Fitting a nanobody to a DUF7455 protein

The starting design is a 122-residue nanobody that sits against strands and a loop of its target, a DUF7455 domain-containing protein from Actinomycetes. All structures and binding outcomes here come from computation, not measurement.

Target sequence: MNSTLTPPPETVAPPAADERCDRCNAAGKLRITLVSGSELVFCGHHANKYAEDLVKITERFATEPDFSWRGADLMAN

Starting nanobody: QVQLQESGGGLVQPGGSLRLSCAASGFTGSAFISSWVRQAPGEGREWVSSINVETGRIYYDDSVKGRFTIARDNVKNTLYLLMDSLKSDDTAVYYCTTIQDLIRGHVGREVWGQGTQVTVSS

Co-folded model of the target and the binder:
């Protein structure tokens, strides 16, 4: 039994085709994982609108390939 | 300021049940996501379950599906974790966490409680 492995910090996949924004029910473009391990999904509009707030709570994220998240630039710097 | 306080932990035999509660105080805004996270001695923190207060969606780690139930009462300030069929591997300190509503322009804060000990042993 492997009793001691730290949960993988990088288990985030892009939102599935049927996953919806947690704020408006539009199609998800961004998935984030929080320090708690919770996940949130956002459409492109809300992902960028809240980017500065989201980066402060995001441990890991993934986007659809064709979506550029403003928060990625904020986290890289 | 906002504080979360867990209760309901204790010593229980394998196969037993416990109900954990998380009461919030000093909260003037809305919760967005509330979660349970646990940490066993000498190990990292392990996410257990979450509820999205906005959508009502509920999520569980695979290790607790079918045994644990996250719930909130009609008063939206109390979160529960109903734990059934407890195993020794469930022994840990259990924390509740909450993220405030992001729309108000405040930094989305992940607030943590102080934790409640759950010990499963014969």
């Amino acid at each position: 039994m492997n009793s001691t492995l730290t949960p993988p910090p990088e288990t985030v996949a892009p939102p599935a085709a049927d996953e919806r924004c947690d704020r408006c029910n539009a199609a998800g473009k961004l998935r984030i994982t929080l320090v708690s391990g919770s996940e949130l999904v956002f459409c492109g509009h809300h992902a960028n609108k809240y980017a500065e707030d989201l980066v402060k709570i995001t441990e890991r994220f993934a986007t659809e390939p064709d979506f550029s998240w403003r928060g990625a630039d904020l986290m890289a710097n | 300021q906002v504080q979360l306080q867990e209760s309901g932990g204790g010593l229980v035999q394998p196969g037993g049940s416990l109900r954990l509660s998380c009461a919030a105080s000093g909260f003037t805004g809305s919760a967005f996501i509330s979660s349970w996270v646990r940490q066993a001695p000498g190990e990292g923190r392990e996410w257990v379950s979450s509820i999205n207060v906005e959508t009502g969606r509920i999520y569980y780690d695979d290790s607790v599906k079918g045994r644990f139930t996250i719930a909130r009462d009609n008063v939206k300030n109390t979160l529960y974790l109903l734990m059934d069929s407890l195993k020794s591997d469930d022994t840990a300190v259990y924390y509740c966490t909450t993220i405030q509503d992001l729309i108000r322009g405040h930094v989305g804060r992940e607030v943590w409680g102080q934790g409640t000990q759950v010990t499963v042993s014969s």

Numbering runs sequentially along each chain, and residues belong to the nanobody unless identified as the target's. All three binding loops take part. In CDR1, F32 rests on target D22, R23 and F42. E54 in CDR2 and D101 in CDR3 both form salt bridges with target R23, while framework residues W47 and W112 cover target S36 to S38. Each trial mutates the best design so far, the incumbent.

Trial 1 makes S35->T in CDR1, where serine hydrogen-bonds to target S38. Against the target, the variant shows essentially no change in predicted affinity, so serine stays. Threonine keeps the bond and E110 gains contact with target L34, suggesting that an extra methyl group is tolerated.

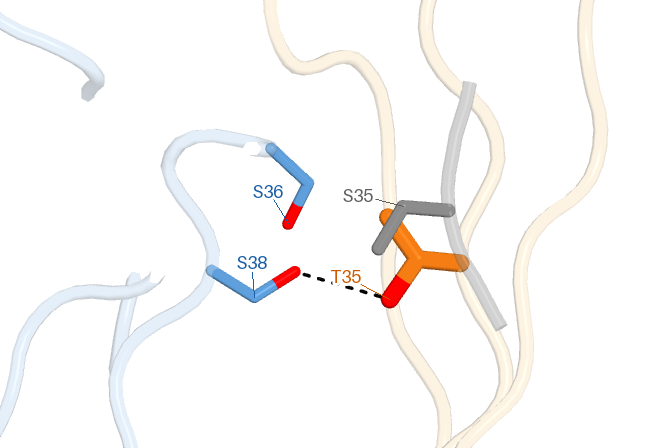
S35->T by target S36 and S38, with the old side chain gray, the new one orange and target residues blue. In every panel, a dashed line is a polar contact in that particular model; the description keeps to bonds found in a majority of the models.

Trial 2 tries E110->L in CDR3, replacing a glutamate that hydrogen-bonds to target S36. Its computed affinity comes out behind the incumbent's. No reliable pose emerges, but leucine's side chain cannot hydrogen-bond, which may explain the loss.

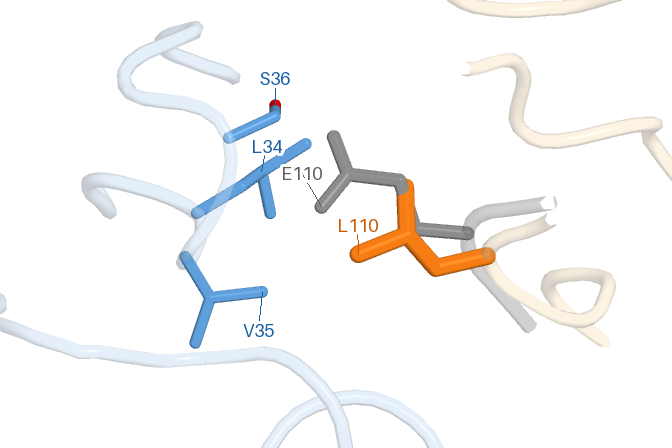
E110->L beside target L34, V35 and S36.

Trial 3 combines E54->Y, G108->V and E110->H. E54 pairs with target R23, G108 in CDR3 grazes target I57, and E110 bonds to target S36. The combination is predicted to disfavor complex formation. Its placement is uncertain, and although removing two polar contacts could hurt, no single mutation can be blamed.

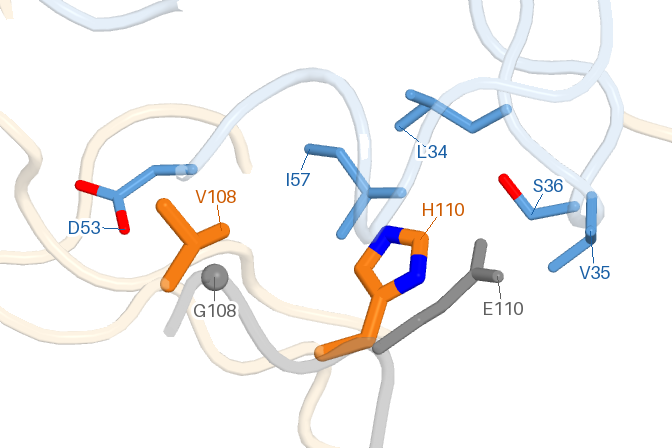
E110->H and G108->V with target L34, V35, S36, D53 and I57.

Trial 4 alters CDR3 with I99->V, G108->I and E110->Q, where the old residues meet target L34, I57 (faintly) and S36, respectively. The variant is predicted to bind less favorably than the incumbent. Without a trustworthy structure, the cause stays open.

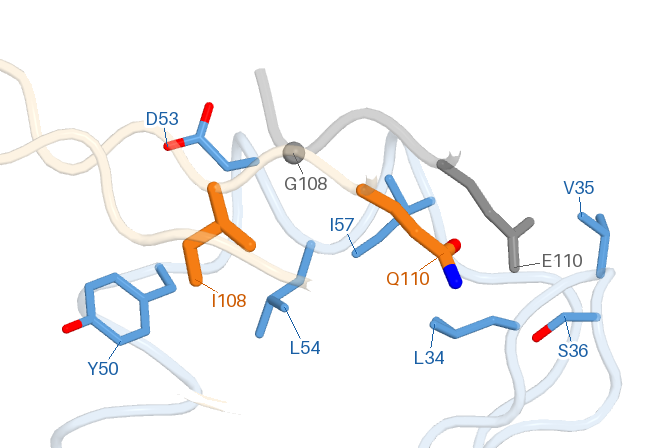
G108->I and E110->Q near target L34, S36, Y50, D53 and I57.

Trial 5 makes F32->E, E54->A and I99->K. F32 lies on target D22, R23 and F42, E54 pairs with target R23, and I99 leans on target L34. The variant registers a loss in predicted affinity. It cannot be placed with confidence, though putting charges at two hydrophobic contacts is plausibly costly.

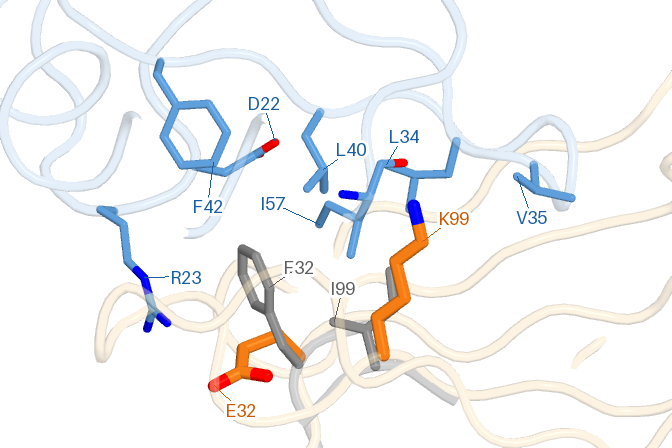
F32->E and I99->K, with the designs superimposed, near target D22, R23, L34, L40 and F42.

Trial 6 introduces G105->D at a CDR3 position with no lasting target contact. Its modelled affinity comes out ahead, making it the incumbent. Aspartate nestles against K49 on the target's helix and forms a salt bridge. E110 gains contact with target L34 as I99 loses it, and S35 lets go of target S38. The new charge pair probably outweighs those losses.

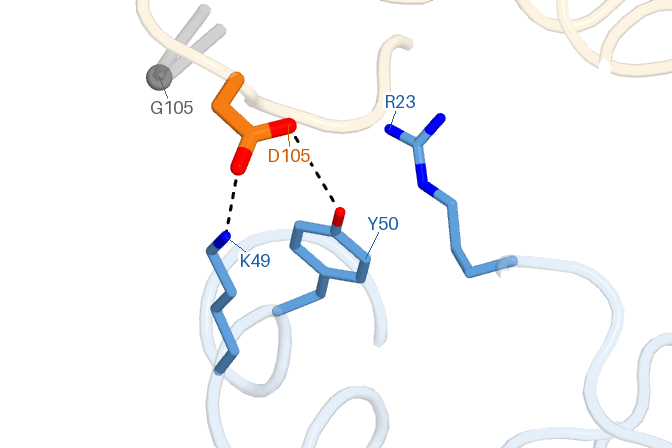
G105->D, with the designs superimposed, near target R23, K49 and Y50.

Trial 7 tests S35->Y, where serine now only brushes target S38. The mutation is expected to disfavor complex formation. No dependable pose results, but a site that accepts threonine may lack room for an aromatic ring.

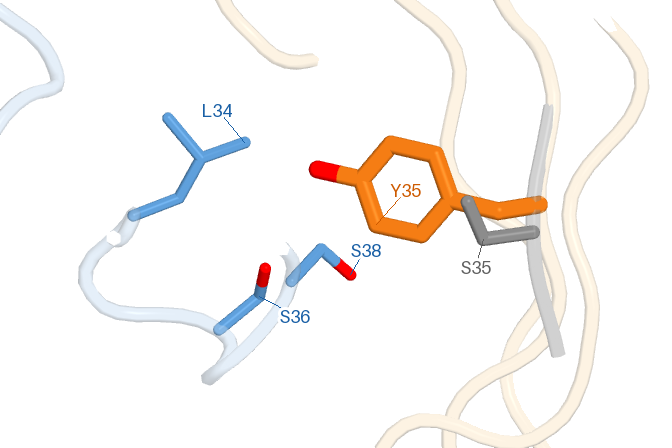
S35->Y beside target L34, S36 and S38.

Trial 8 pairs N52->H in CDR2 with V107->I in CDR3. N52 hydrogen-bonds to the backbone of target D22, while V107 touches target Y50 and bonds through its own backbone to target D53. The variant is predicted to bind more favorably than the incumbent, and both mutations carry forward. Histidine bonds to target D22 and the backbone of target E39, and lies against target D22 and L40. I107 keeps valine's contacts, and S35 and I99 regain theirs. A ring that both packs and hydrogen-bonds may help, though this trial cannot separate the mutations.

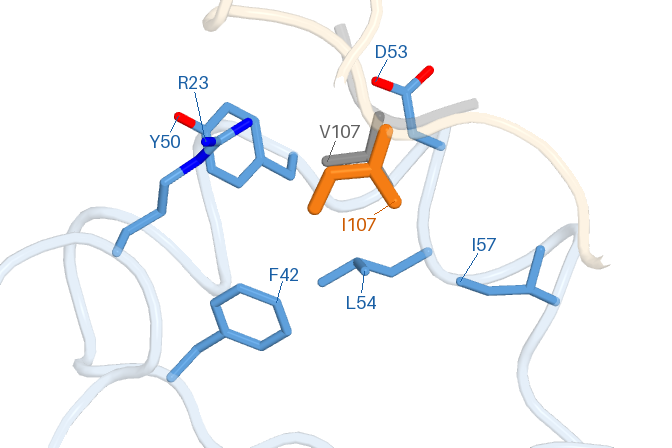
V107->I among target F42, Y50, D53, L54 and I57.

Trial 9 combines F32->L with the reversion H52->N. Both old rings touch target D22 and L40, with F32 also reaching target F42 and H52 bonding to target D22 and E39. The computed result is a loss in affinity. Asparagine retains only a bond to target D22, and leucine just skims target D22 and R23, so thinner packing is a likely cause.

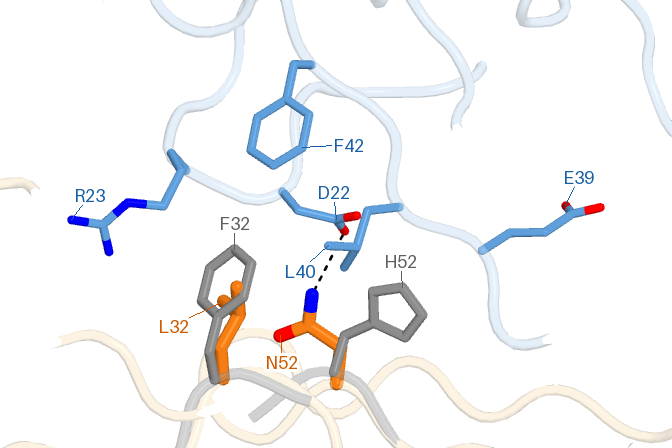
F32->L and H52->N with target D22, R23, E39, L40 and F42.

Trial 10 makes F32->L alone, again replacing the ring on target D22, L40 and F42. Its predicted affinity comes out ahead, and it becomes the incumbent. Leucine reaches all three plus target R23, perhaps because a branched chain fits better than a flat ring. E54 trades its salt bridge for contact with target D22, and R57 bonds to the backbone of target D18. This design differs from trial 9 only at position 52, so the predictions prefer histidine to asparagine there.

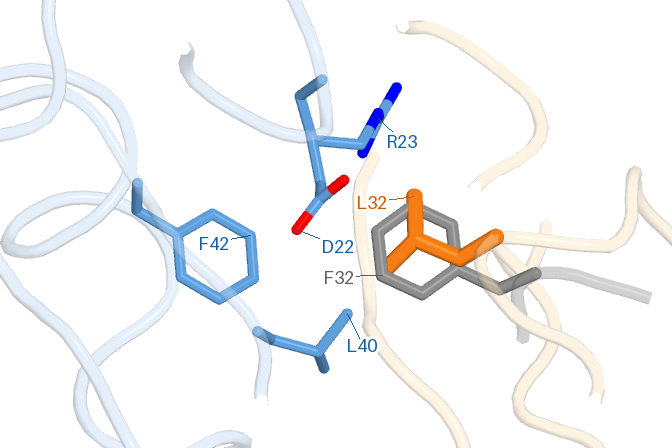
F32->L among target D22, R23, L40 and F42.

Trial 11 makes Y59->W and D105->E. Y59 in CDR2 grazes target E19, and D105 holds the salt bridge to target K49. The pair is predicted to strongly disfavor complex formation. Tryptophan finds no stable partner, while glutamate loses the bridge and only brushes target R23 and Y50. Side-chain length may matter as well as charge, although tryptophan could share the blame.

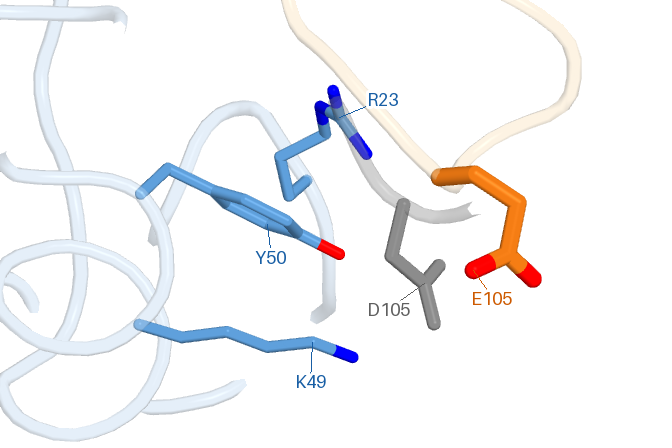
D105->E near target R23, K49 and Y50.

Trial 12 tests E110->H alone, where glutamate touches target L34 and bonds to target S36. The variant is predicted to bind less favorably than the incumbent. Histidine keeps both interactions and adds packing against target V35 and S36, while S35 loses its bond to target S38. These contacts do not clearly explain the loss.

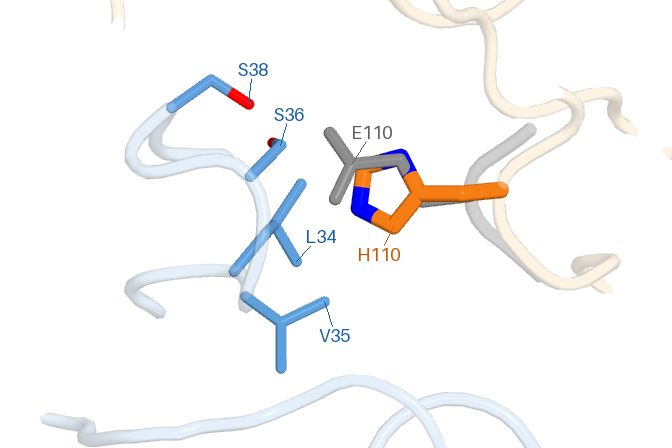
E110->H beside target L34, V35, S36 and S38.

Trial 13 changes CDR1 with L32->W and I33->T. L32 covers target D22, R23, L40 and F42, and I33 rests on target L40. The variant shows a large loss in predicted affinity. Threonine keeps its contact, but tryptophan leaves target D22 and L40 and reaches target Y50. W47, E54 and R57 also lose contacts, suggesting that the bulky ring shifts the interface.

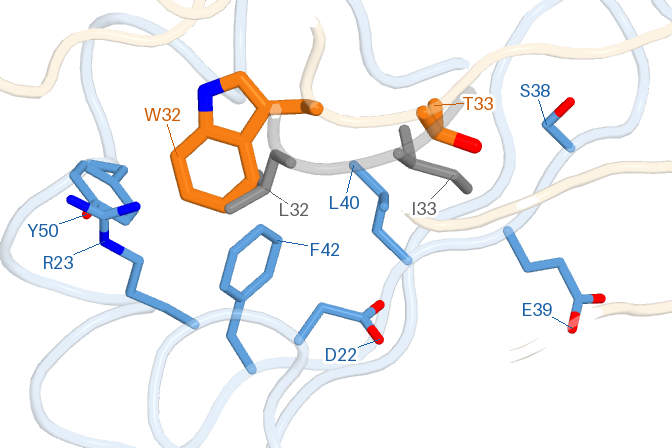
L32->W and I33->T near target D22, R23, L40, F42 and Y50.

Trial 14 tries S50->R in CDR2, where serine lightly touches target S38. Its computed affinity comes out far behind the incumbent's. The pose is unresolved, but a long, charged side chain may not fit against this strand.

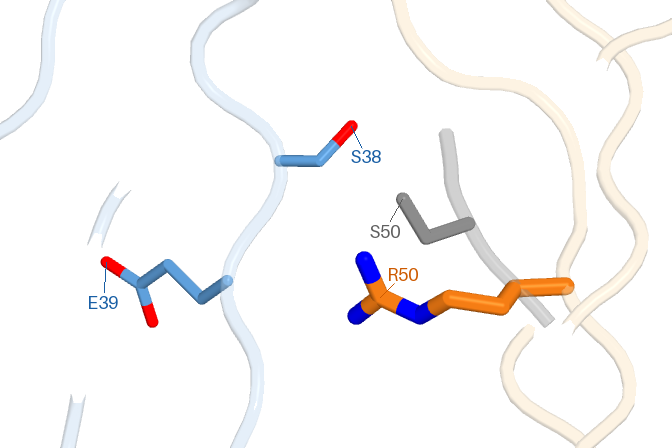
S50->R beside target S38 and E39.

Trial 15 makes I107->Y. Isoleucine sits against target Y50 and L54, with a backbone bond to target D53. The mutation is expected to disfavor complex formation. Tyrosine touches only target D53 and loses the bond, so this face of the helix seems to suit a smaller, aliphatic side chain.

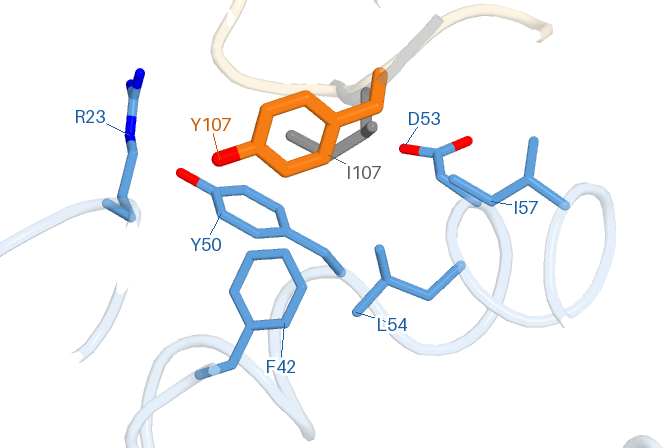
I107->Y near target F42, Y50, D53, L54 and I57.

Trial 16 combines R57->G with I107->Y, changing both the CDR2 arginine bonded to target D18's backbone and that same isoleucine on the helix. The variant is expected to bind less favorably than the incumbent. Neither new residue holds a contact, and D101 loses its salt bridge to target R23, consistent with tyrosine unsettling CDR3.

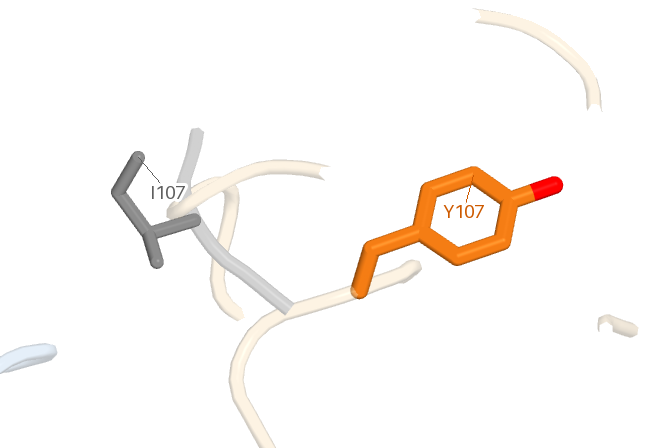
I107->Y, with the designs superimposed.

Trial 17 makes A31->F and H52->N. A31 in CDR1 has no regular partner, while H52 both bonds to and rests on target D22. Predicted affinity falls sharply. Phenylalanine finds no partner either, and asparagine bonds to target D22 without packing against it. E54 and R57 gain salt bridges, but L32 leaves target F42, so the lost packing may count for more.

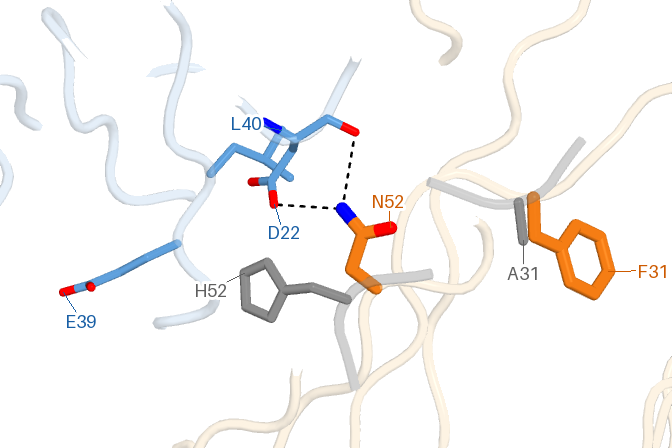
H52->N and A31->F with target D22, E39 and L40.

Trial 18 pairs H52->N with H106->S. Each histidine both packs and hydrogen-bonds, H52 at target D22 and H106, in CDR3, at target D53. The variant's modelled affinity comes out far behind. Asparagine keeps just a bond, and serine scarcely reaches target Y50 and D53. Both missing rings may contribute.

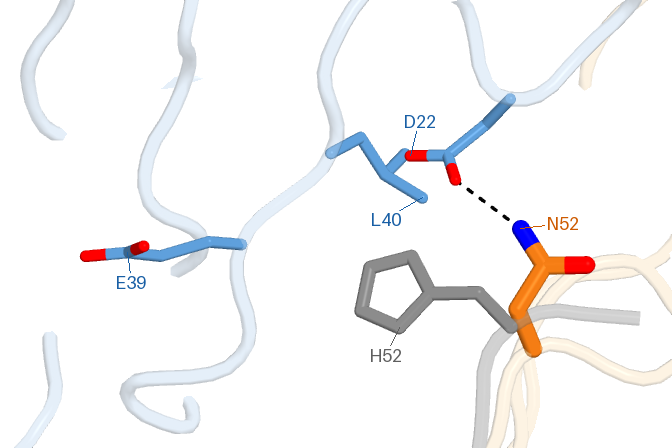
H52->N beside target D22, E39 and L40.

Trial 19 combines E54->I, I99->Q and I103->G. E54 lies against target D22 and R23, I99 touches target L34, and I103 in CDR3 has no persistent contact. Together they are predicted to favor complex formation, and all three are kept. I54 preserves the packing, Q99 grazes target L40, G103 grazes target R23, and I107 gains target F42. Removing a negative charge beside target D22 may help, as may a more flexible CDR3, but neither effect is isolated.

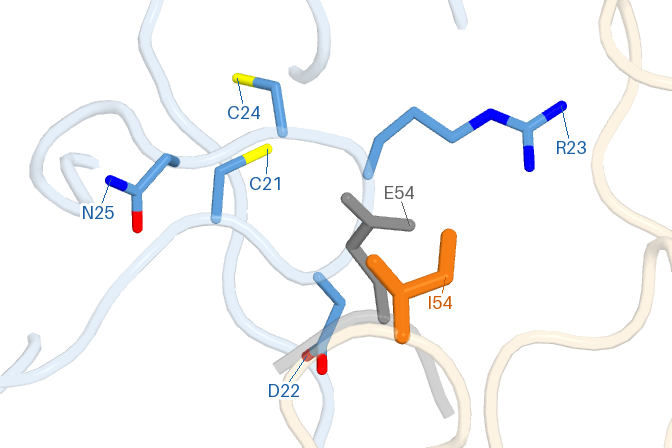
E54->I beside target C21, D22, R23, C24 and N25.

The trial 19 design is the best overall, with predicted binding far better than the start's. It carries F32->L, N52->H, E54->I, I99->Q, I103->G, G105->D and V107->I, and its interface is modelled with confidence.

Final nanobody: QVQLQESGGGLVQPGGSLRLSCAASGFTGSALISSWVRQAPGEGREWVSSIHVITGRIYYDDSVKGRFTIARDNVKNTLYLLMDSLKSDDTAVYYCTTQQDLGRDHIGREVWGQGTQVTVSS

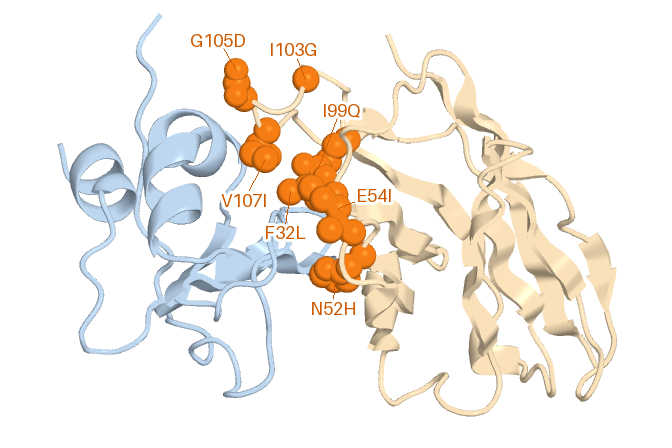
The final complex, with the target pale blue, the nanobody pale orange and side chains that differ from the start as orange spheres.

Against this target, the predictions favor snug, medium-sized side chains around target D22, R23 and F42: leucine at nanobody position 32, and histidine at 52 to supply both packing and a hydrogen bond. Position 54 can pack there without a salt bridge. Along the helix, they favor aspartate at 105 for target K49 and an aliphatic residue at 107 for target Y50 and L54, with less direct support for histidine at 106 against target D53.

Near target S36 and S38, they favor keeping glutamate at 110 and small hydroxyl side chains at 35 and 50, alongside the untested framework tryptophans. They argue against tyrosine at 35 or 107, arginine at 50, and leucine or histidine at 110. Tryptophan or glutamate at 32 and glutamate at 105 also look best avoided, though each appears only alongside other mutations.